# Substitutions in a minibinder against an ABC transporter ATP-binding protein

A loop methionine, with both greasy and charged neighbours, marked this site on an ABC transporter ATP-binding protein. The 63-residue minibinder faced it with its first and third helices. All structures and binding effects here were computed, and none were measured.

Target sequence: MLTIESLEVTYGSIRAVACVDITLGKGRVAALLGANGAGKSSTMKAVGGLLRPSGGRVVFDGADITGMPAHRVARRGLALVPEGRMVVGCLTVEENLDLSAYARGRRRKALADDVYDLFPRLAERRGQTAALMSGGEQQMLAIGRALMTAPSLLLLDEPSMGLSPALVDTVFGAISEIRSAGMTMLLVEQNAALAFPMADHACLIQRGAIVAEGTPDELERDPATIARHLGIDEEAAAEPEQEPAQDGRAERGATA

Starting binder: MSEEKAKRLAELFRKFMKAVEEGDNKRAIEILDEIFSLLEEEPKTEQIIYLLRIFKNALEDLR

Co-folded model of the target and the binder:
């Protein structure tokens, strides 16, 4: 279980995260959706111990982890997969997986077999140098390496970024399997169509604050709100109603 | 990154993993420091350096 309470992150005079509140129950998946610069990565970094928040509180598994350094956050069972497919290019697939297991002192073979079952493409290429792999294969490797720490909470920062549609489908197929195994996850994305099938609850972030939230079904009933806050082009999503009168207020999502 | 530096880094990473497997945490930390030195000369290695700093801090906490 993860609780983010009134989180604030500043870089000098810039307030990248103004106020973020997220509650994530054990075994559930939350999505954090926003355009570039909305505060997604700063939120993830503050939770993962990569930066110190300037305000607010982060509670993980009943413990206050606010401002805790990343290696201690990781030791508590929180694994962050940052954007950019952070792999060691000069090492093979197997060596990349082993690197995380060796640092934790765990039996690597049993965990590696689980990762290879989840990602057969990695198993096929276990002896291949990571730098020679496609971006989608490197993304699968970055996720697999995080799983080698046996986490209780997995944070995924834009896993679709820079991938072809076919590779996105493959990566999200694996994320769906991780979800079905009961992994608690916080998924950061820009594309609601990728995040909503995975999520039990979604939060839209804009200018460092949560501007809408609810279940995917609730949010999908108002796709214009999603497009407005994410800055996504709506040409593919036709507006079905002719509403000559202005509606009064956007309905906030009900607590489930 | 040159092919020679990449080969040297791979050798160091493998030595690092062997030292950890043997329980020689002092040697493992020394090898990580050598890896840091080589990576600091290279662009676009900030994320890898950060990951390795997490490993180093974790090994130091085991002492």
């Amino acid at each position: 279980m993860l609780t983010i309470e009134s989180l604030e992150v500043t870089y000098g005079s810039i307030r990248a995260v103004a106020c973020v509140d997220i509650t994530l129950g054990k075994g559930r998946v939350a999505a954090l959706l926003g355009a570039n610069g909305a505060g997604k990565s700063s939120t993830m970094k503050a939770v993962g111990g990569l930066l110190r928040p300037s305000g607010g509180r982060v509670v993980f598994d009943g413990a206050d982890i606010t401002g805790m350094p990343a290696h201690r956050v990781a030791r508590r069972g929180l694994a962050l997969v940052p954007e950019g497919r952070m792999v060691v290019g000069c090492l093979t697939v197997e060596e990349n997986l082993d690197l995380s297991a060796y640092a934790r002192g765990r039996r690597r073979k049993a965990l590696a077999d689980d990762v290879y079952d989840l990602f057969p493409r990695l198993a096929e290429r276990r002896g291949q140098t990571a730098a020679l792999m496609s971006g989608g294969e490197q993304q699968m490797l970055a996720i697999g390496r995080a799983l080698m720490t046996a986490p209780s909470l997995l944070l995924l920062d834009e896993p679709s970024m820079g991938l072809s549609p076919a590779l996105v489908d493959t990566v999200f197929g694996a994320i769906s399997e991780i979800r079905s195994a009961g992994m608690t996850m916080l998924l950061v994305e820009q594309n609601a169509a990728l995040a909503f099938p995975m999520a039990d609850h979604a939060c839209l972030i804009q200018r460092g604050a949560i501007v809408a939230e609810g279940t995917p079904d609730e949010l999908e009933r108002d796709p214009a709100t999603i497009a407005r806050h994410l800055g996504i082009d709506e040409e593919a999503a036709a507006e079905p109603e002719q509403e000559p009168a202005q509606d009064g207020r956007a309905e906030r999502g009900a607590t489930a | 990154m040159s092919e020679e530096k990449a080969k040297r880094l791979a050798e160091l990473f493998r030595k690092f993993m062997k030292a950890v497997e043997e329980g020689d945490n002092k040697r493992a930390i020394e090898i990580l420091d050598e890896i840091f030195s080589l990576l600091e000369e290279e662009p676009k290695t900030e994320q890898i350096i950060y990951l390795l700093r997490i490993f180093k801090n974790a090994l130091e906490d085991l002492r």

Binder helix 1 lay across target Val88, Cys90, Leu91, Glu95, Asp98 and Leu99. Helix 3 ran from that methionine, target Met86, toward target His71 and Arg72. Each candidate put binder substitutions into the working design, meaning the best one so far.

## Candidate 1

Ala10 to Arg, Phe13 to Arg and Asp61 to Glu gave a binder predicted to be far looser than the start. No reliable placement emerged. Ala10 had touched target Cys90 and Phe13 had covered the surrounding hydrophobic patch, so burying two charges there was plausibly costly, though the change at 61 may also have contributed.

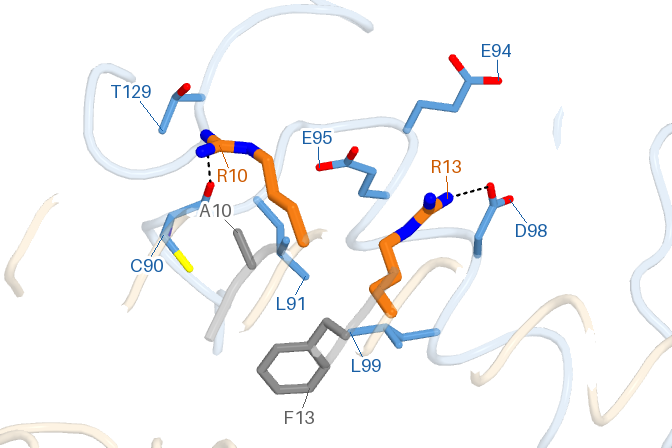
Phe13 to Arg and Ala10 to Arg near target Cys90, Leu91 and Leu99, with old side chains gray, new ones orange and target residues blue. Throughout, dashed lines are the polar contacts of just the one model drawn; the discussion ignores those that don't recur across predictions.

## Candidate 2

When Glu21 to Lys, Tyr50 to Gln and Leu51 to Glu were introduced, predicted binding improved. Glu51, in helix 3, kept leucine's contact with target Met86 and added a salt bridge to target Arg145. Gln50 still rested on target Leu50, while Lys21 grazed target Arg108. The new charge pair was the likeliest explanation, though it was never isolated. All three substitutions were carried forward.

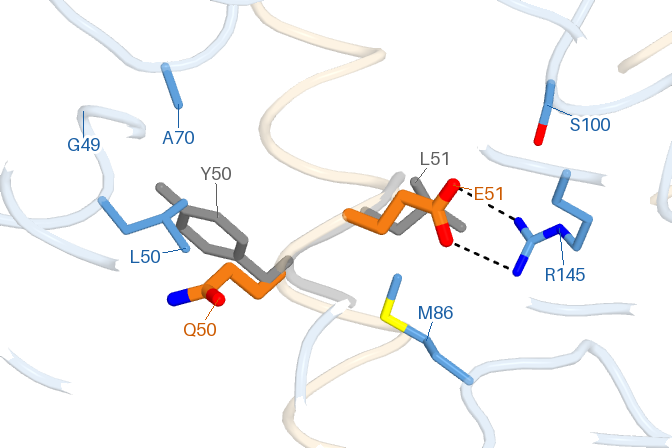
Leu51 to Glu and Tyr50 to Gln near target Leu50, Met86 and Arg145.

## Candidate 3

Once Arg14 to Tyr, Gln50 to Leu and Leu62 to Ile went in, the modelled interaction weakened sharply. Tyr14 lost arginine's salt bridge from helix 1 to target Glu95, which a neutral ring cannot replace. That looked like the main cost, since position 50 kept its contact and position 62 lost only a faint touch on target Arg75.

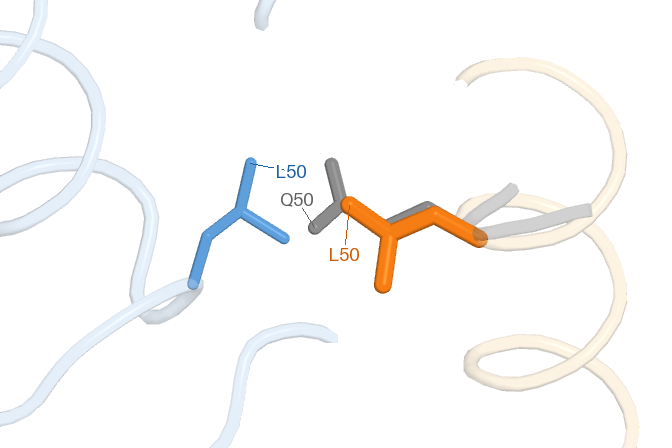
Binder Gln50 to Leu beside target Leu50.

## Candidate 4

Leu9 to Gly, Gln50 to Met and Phe55 to Tyr made the predicted binding much looser. The contacts did not explain this: the old ones persisted, and Tyr55 reached target Leu99 as well as Tyr102. Glycine may have destabilized helix 1.

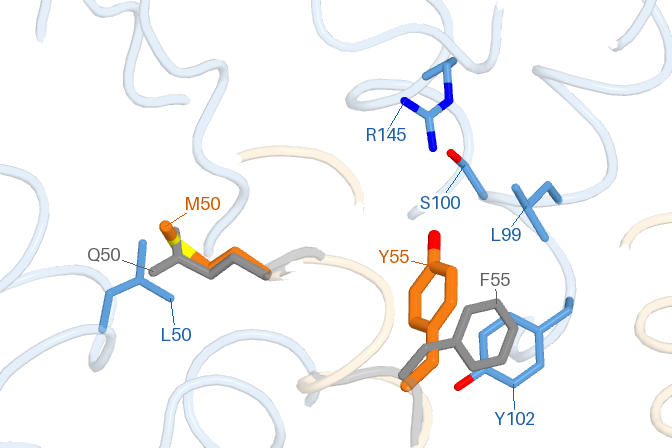
Phe55 to Tyr and Gln50 to Met near target Leu50, Leu99 and Tyr102.

## Candidate 5

When Lys21 to Ile, Gln47 to Leu and Gln50 to Glu were introduced, computed binding declined steeply. Gln47 had lain against target Met86 and hydrogen-bonded to the backbone of target Glu83. Leucine, which has no polar side-chain atoms, kept neither contact. Glu50 also left target Leu50, suggesting that the beginning of helix 3 had lost its hold.

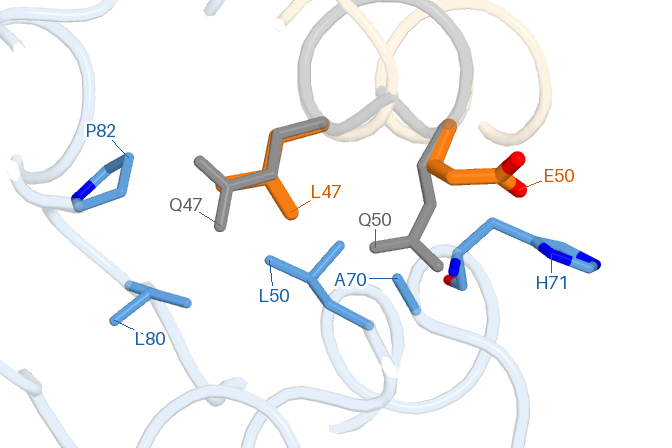
Gln47 to Leu and Gln50 to Glu near target Leu50 and Pro82, with the old binder overlaid on the new pose.

## Candidate 6

Once Met17 to Glu was made, the predicted interaction weakened greatly. Methionine had reached from helix 1 to target Glu95, Asp98 and Leu99, whereas the variant could not be placed with confidence. A carboxylate was probably repelled by the two acids and was a poor partner for the leucine.

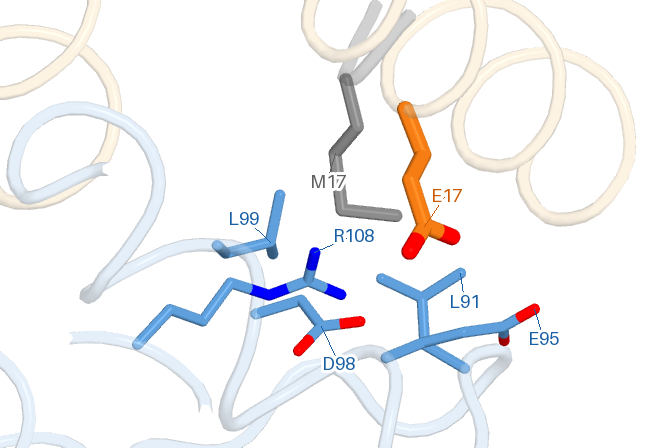
Met17 to Glu near target Glu95, Asp98 and Leu99.

## Candidate 7

Ile48 to Met left the binder predicted to be on par with the working design. Isoleucine had sat against target Met86 and Val88, while methionine only brushed the target loop from Met86 to Gly89. Broader but lighter contact apparently offered no advantage, and Ile48 stayed.

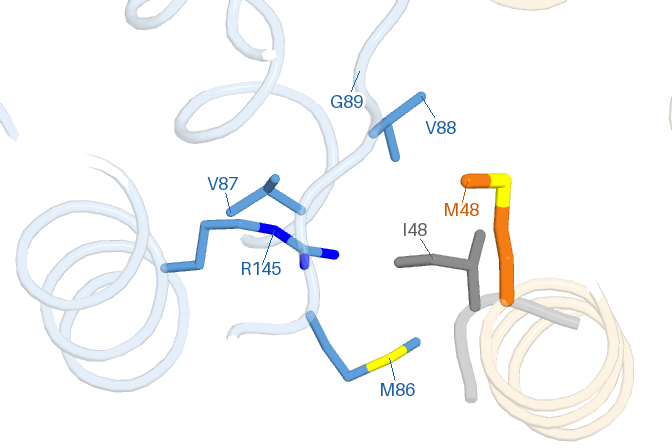
Ile48 to Met beside target Met86, Val87, Val88 and Gly89.

## Candidate 8

When Ala10 to Asp, Ile54 to Gly and Phe55 to Leu were combined, expected binding fell heavily. Ile54 had nestled against target Leu50, Ala70 and His71, but glycine scarcely reached the histidine. Positions 10 and 55 kept their partners, yet the binder shifted and its Phe13 left target Leu99. Removing bulk and stiffness from helix 3 may have unseated it.

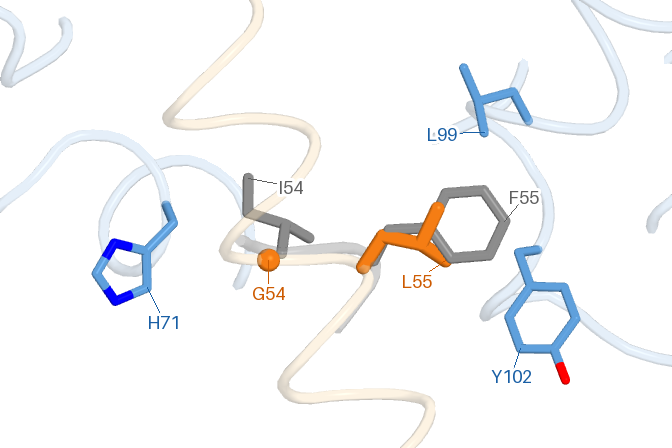
Phe55 to Leu and Ile54 to Gly near target His71, Leu99 and Tyr102, with the old binder overlaid on the new pose.

## Candidate 9

Once Phe16 to Tyr was introduced, the modelled interaction strengthened. This helix 1 ring stayed against target Leu99 and gained a hydrogen bond to its backbone, presumably through the added hydroxyl. Binder Asn25 also gained a hydrogen bond to target Arg104, so the benefit may have included a small resettling. Tyr16 joined the working design.

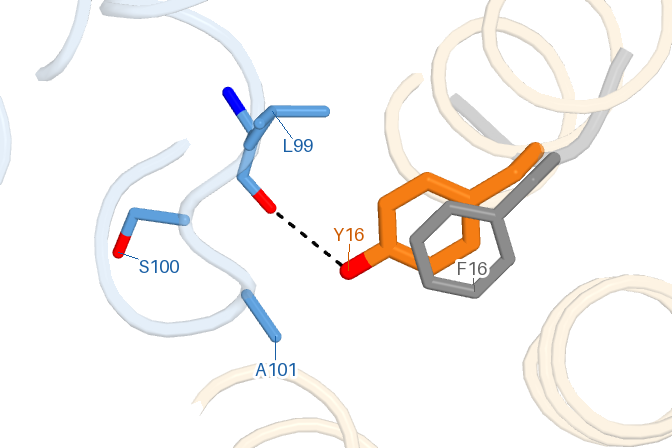
Phe16 to Tyr near target Leu99, Ser100 and Ala101.

## Candidate 10

Ile48 to Asn yielded a binder predicted to be far looser. Isoleucine had covered target Met86, Val87 and Val88, whereas asparagine made no lasting contact and the binder sat differently. In this background, a small polar group apparently could not replace the hydrophobic packing.

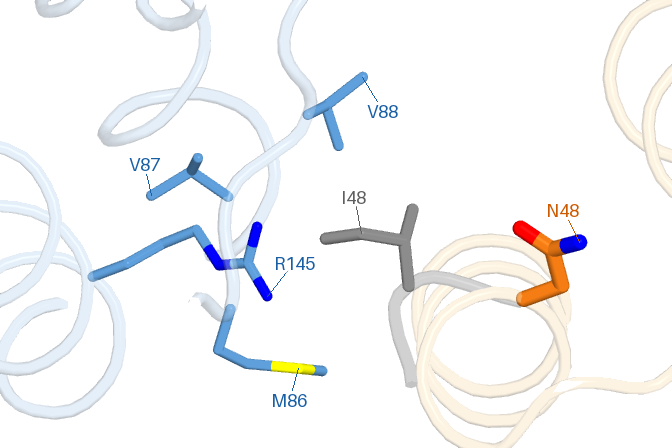
Ile48 to Asn near target Met86, Val87 and Val88.

## Candidate 11

When Phe13 to Tyr, Lys44 to Gly and Ile48 to His went in together, predicted binding improved. Tyr13 kept target Val88, Leu91 and Leu99 and added Cys90. His48 leaned on target Met86 while hydrogen-bonding to the backbone of target Val87, a pairing suited to a polar ring. Position 44, in a binder loop, had no stable contact before or after.

The hydrogen bonds gained in candidate 9 disappeared, so the result probably reflected a trade. No one substitution could be credited, and all three were kept.

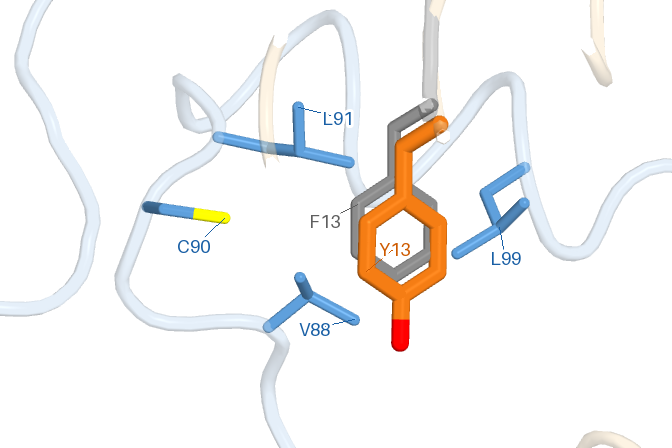
Phe13 to Tyr among target Val88, Cys90, Leu91 and Leu99.

## Candidate 12

Once Tyr13 to Phe, Lys21 to Gln and Glu51 to Arg were made, the computed interaction weakened markedly. Phe13 retained tyrosine's partners, and position 21 remained peripheral. Arg51 gained a hydrogen bond to target Ser100 but replaced the salt bridge to target Arg145 with two neighbouring positive charges, the most plausible source of the loss.

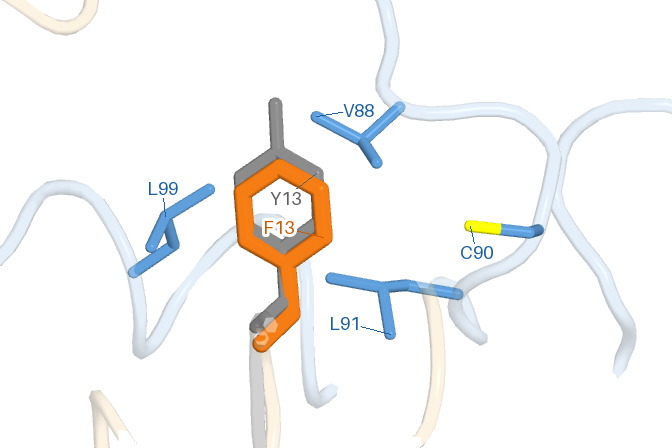
Tyr13 to Phe among target Val88, Cys90, Leu91 and Leu99.

## Candidate 13

Ala6 to Arg, Met17 to Val and Glu51 to Leu produced much looser predicted binding. The shorter Val17 kept target Asp98 but no longer reached Glu95 or Leu99. Leu51 gave up the salt bridge to target Arg145, and Arg6 lost a glancing contact with target Cys90. Lost reach and lost charge could both have mattered.

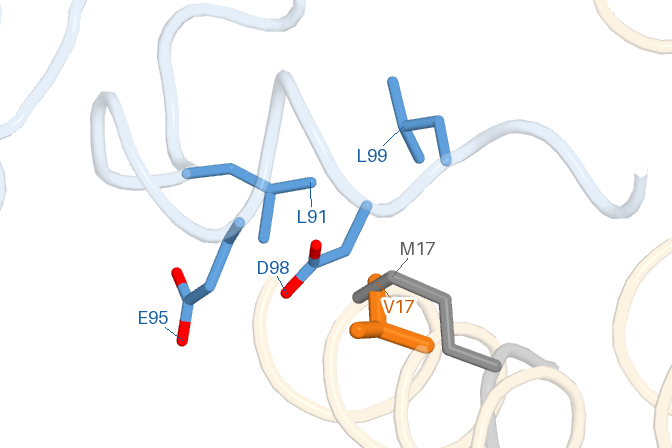
Met17 to Val near target Glu95, Asp98 and Leu99.

## Candidate 14

When Gln47 to Phe, Asn57 to Gln and Asp61 to Arg were introduced, modelled binding declined sharply. Phe47 touched target Pro82 and Met86 but lost the backbone bond to target Glu83. Asp61 had hydrogen-bonded to target His71 and paired with Arg72, whereas arginine sat beside the like-charged target Arg75. A new hydrogen bond from Gln57 to target His71 evidently did not compensate.

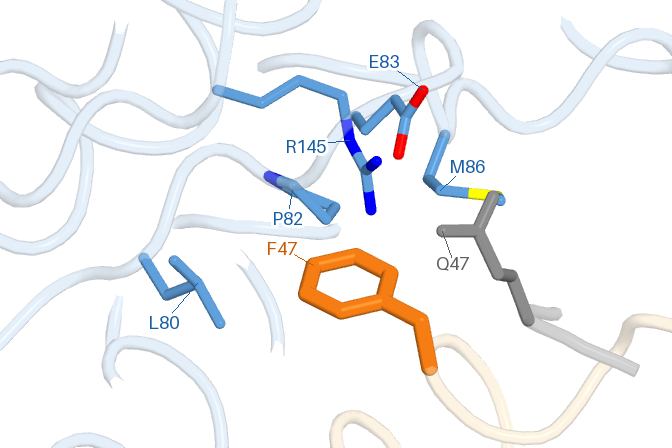
Gln47 to Phe near target Pro82, Glu83 and Met86.

## Candidate 15

Once His48 to Asn, Asn57 to Gly and Ala58 to Gly went in, the predicted interaction remained about the same. Asn48 kept the backbone bond to target Val87, and Gly57 bonded to target His71 through its own backbone, though Gly58 only skimmed that residue. New helix 1 contacts with target Tyr102 may have offset the lost packing. Set against candidate 10, this suggested that asparagine's effect depended on its surroundings. The working design was unchanged.

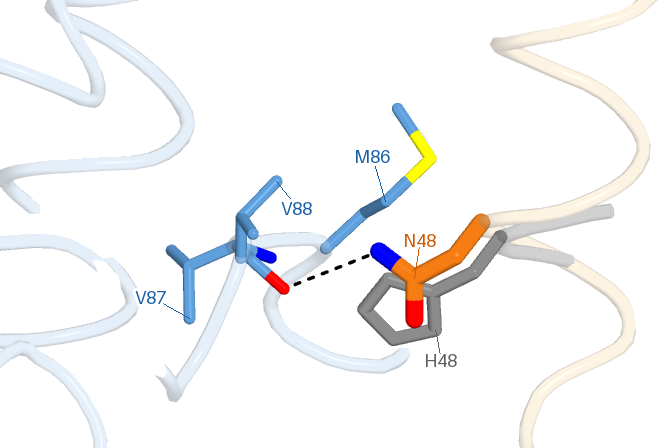
His48 to Asn beside target Met86, Val87 and Val88.

## Candidate 16

Ile54 to Val, Asn57 to His and Asp61 to Asn gave a binder expected to be far looser. Val54 and His57 still touched target His71, but neutral Asn61 lost both that residue and the salt bridge to target Arg72. The bonds from binder Gln47 and His48 to the target backbone also vanished, suggesting a disturbance along helix 3.

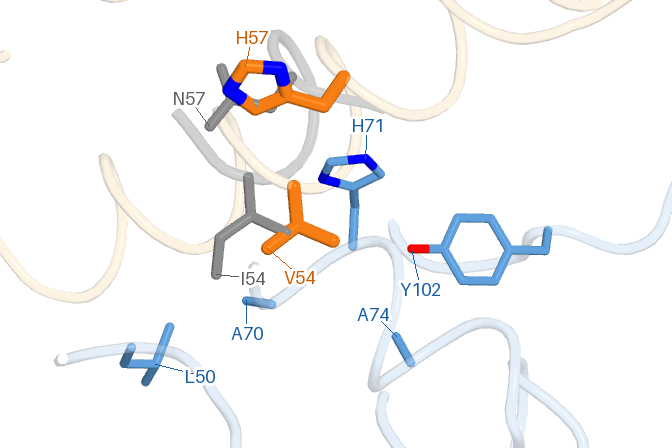
Ile54 to Val and Asn57 to His near target Ala70, His71, Ala74 and Tyr102.

## The final design and what this target wanted

Candidate 11 was the best overall, with predicted binding far better than the start. It carried Tyr13, Tyr16, Lys21, Gly44, His48, Gln50 and Glu51.

Final binder: MSEEKAKRLAELYRKYMKAVKEGDNKRAIEILDEIFSLLEEEPGTEQHIQELRIFKNALEDLR

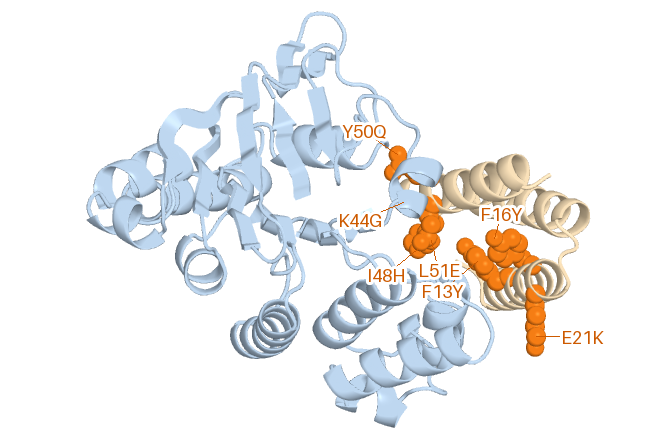
The final complex, with the target pale blue, the binder pale orange and side chains that differ from the start as orange spheres.

On binder helix 1, the predictions favored an aromatic ring at 13 over target Val88, Cys90, Leu91 and Leu99, and tyrosine at 16 beside that last leucine. They also favored Arg14 opposite target Glu95, and a long, uncharged side chain at 17.

On helix 3, they favored Gln47 and His48, which combined packing on target Met86 with hydrogen bonds to the nearby backbone. Hydrophobic bulk at 54 suited target Ala70 and His71, while acids at 51 and 61 matched target Arg145 and Arg72.

The predictions argued against an acid at 17 and against giving up packing at 48 without a hydrogen bond in return. Less directly, since the substitutions came in groups, they disfavored arginine at 13, 51 or 61, nonpolar replacements at 47, and shorter side chains at 17 or 54.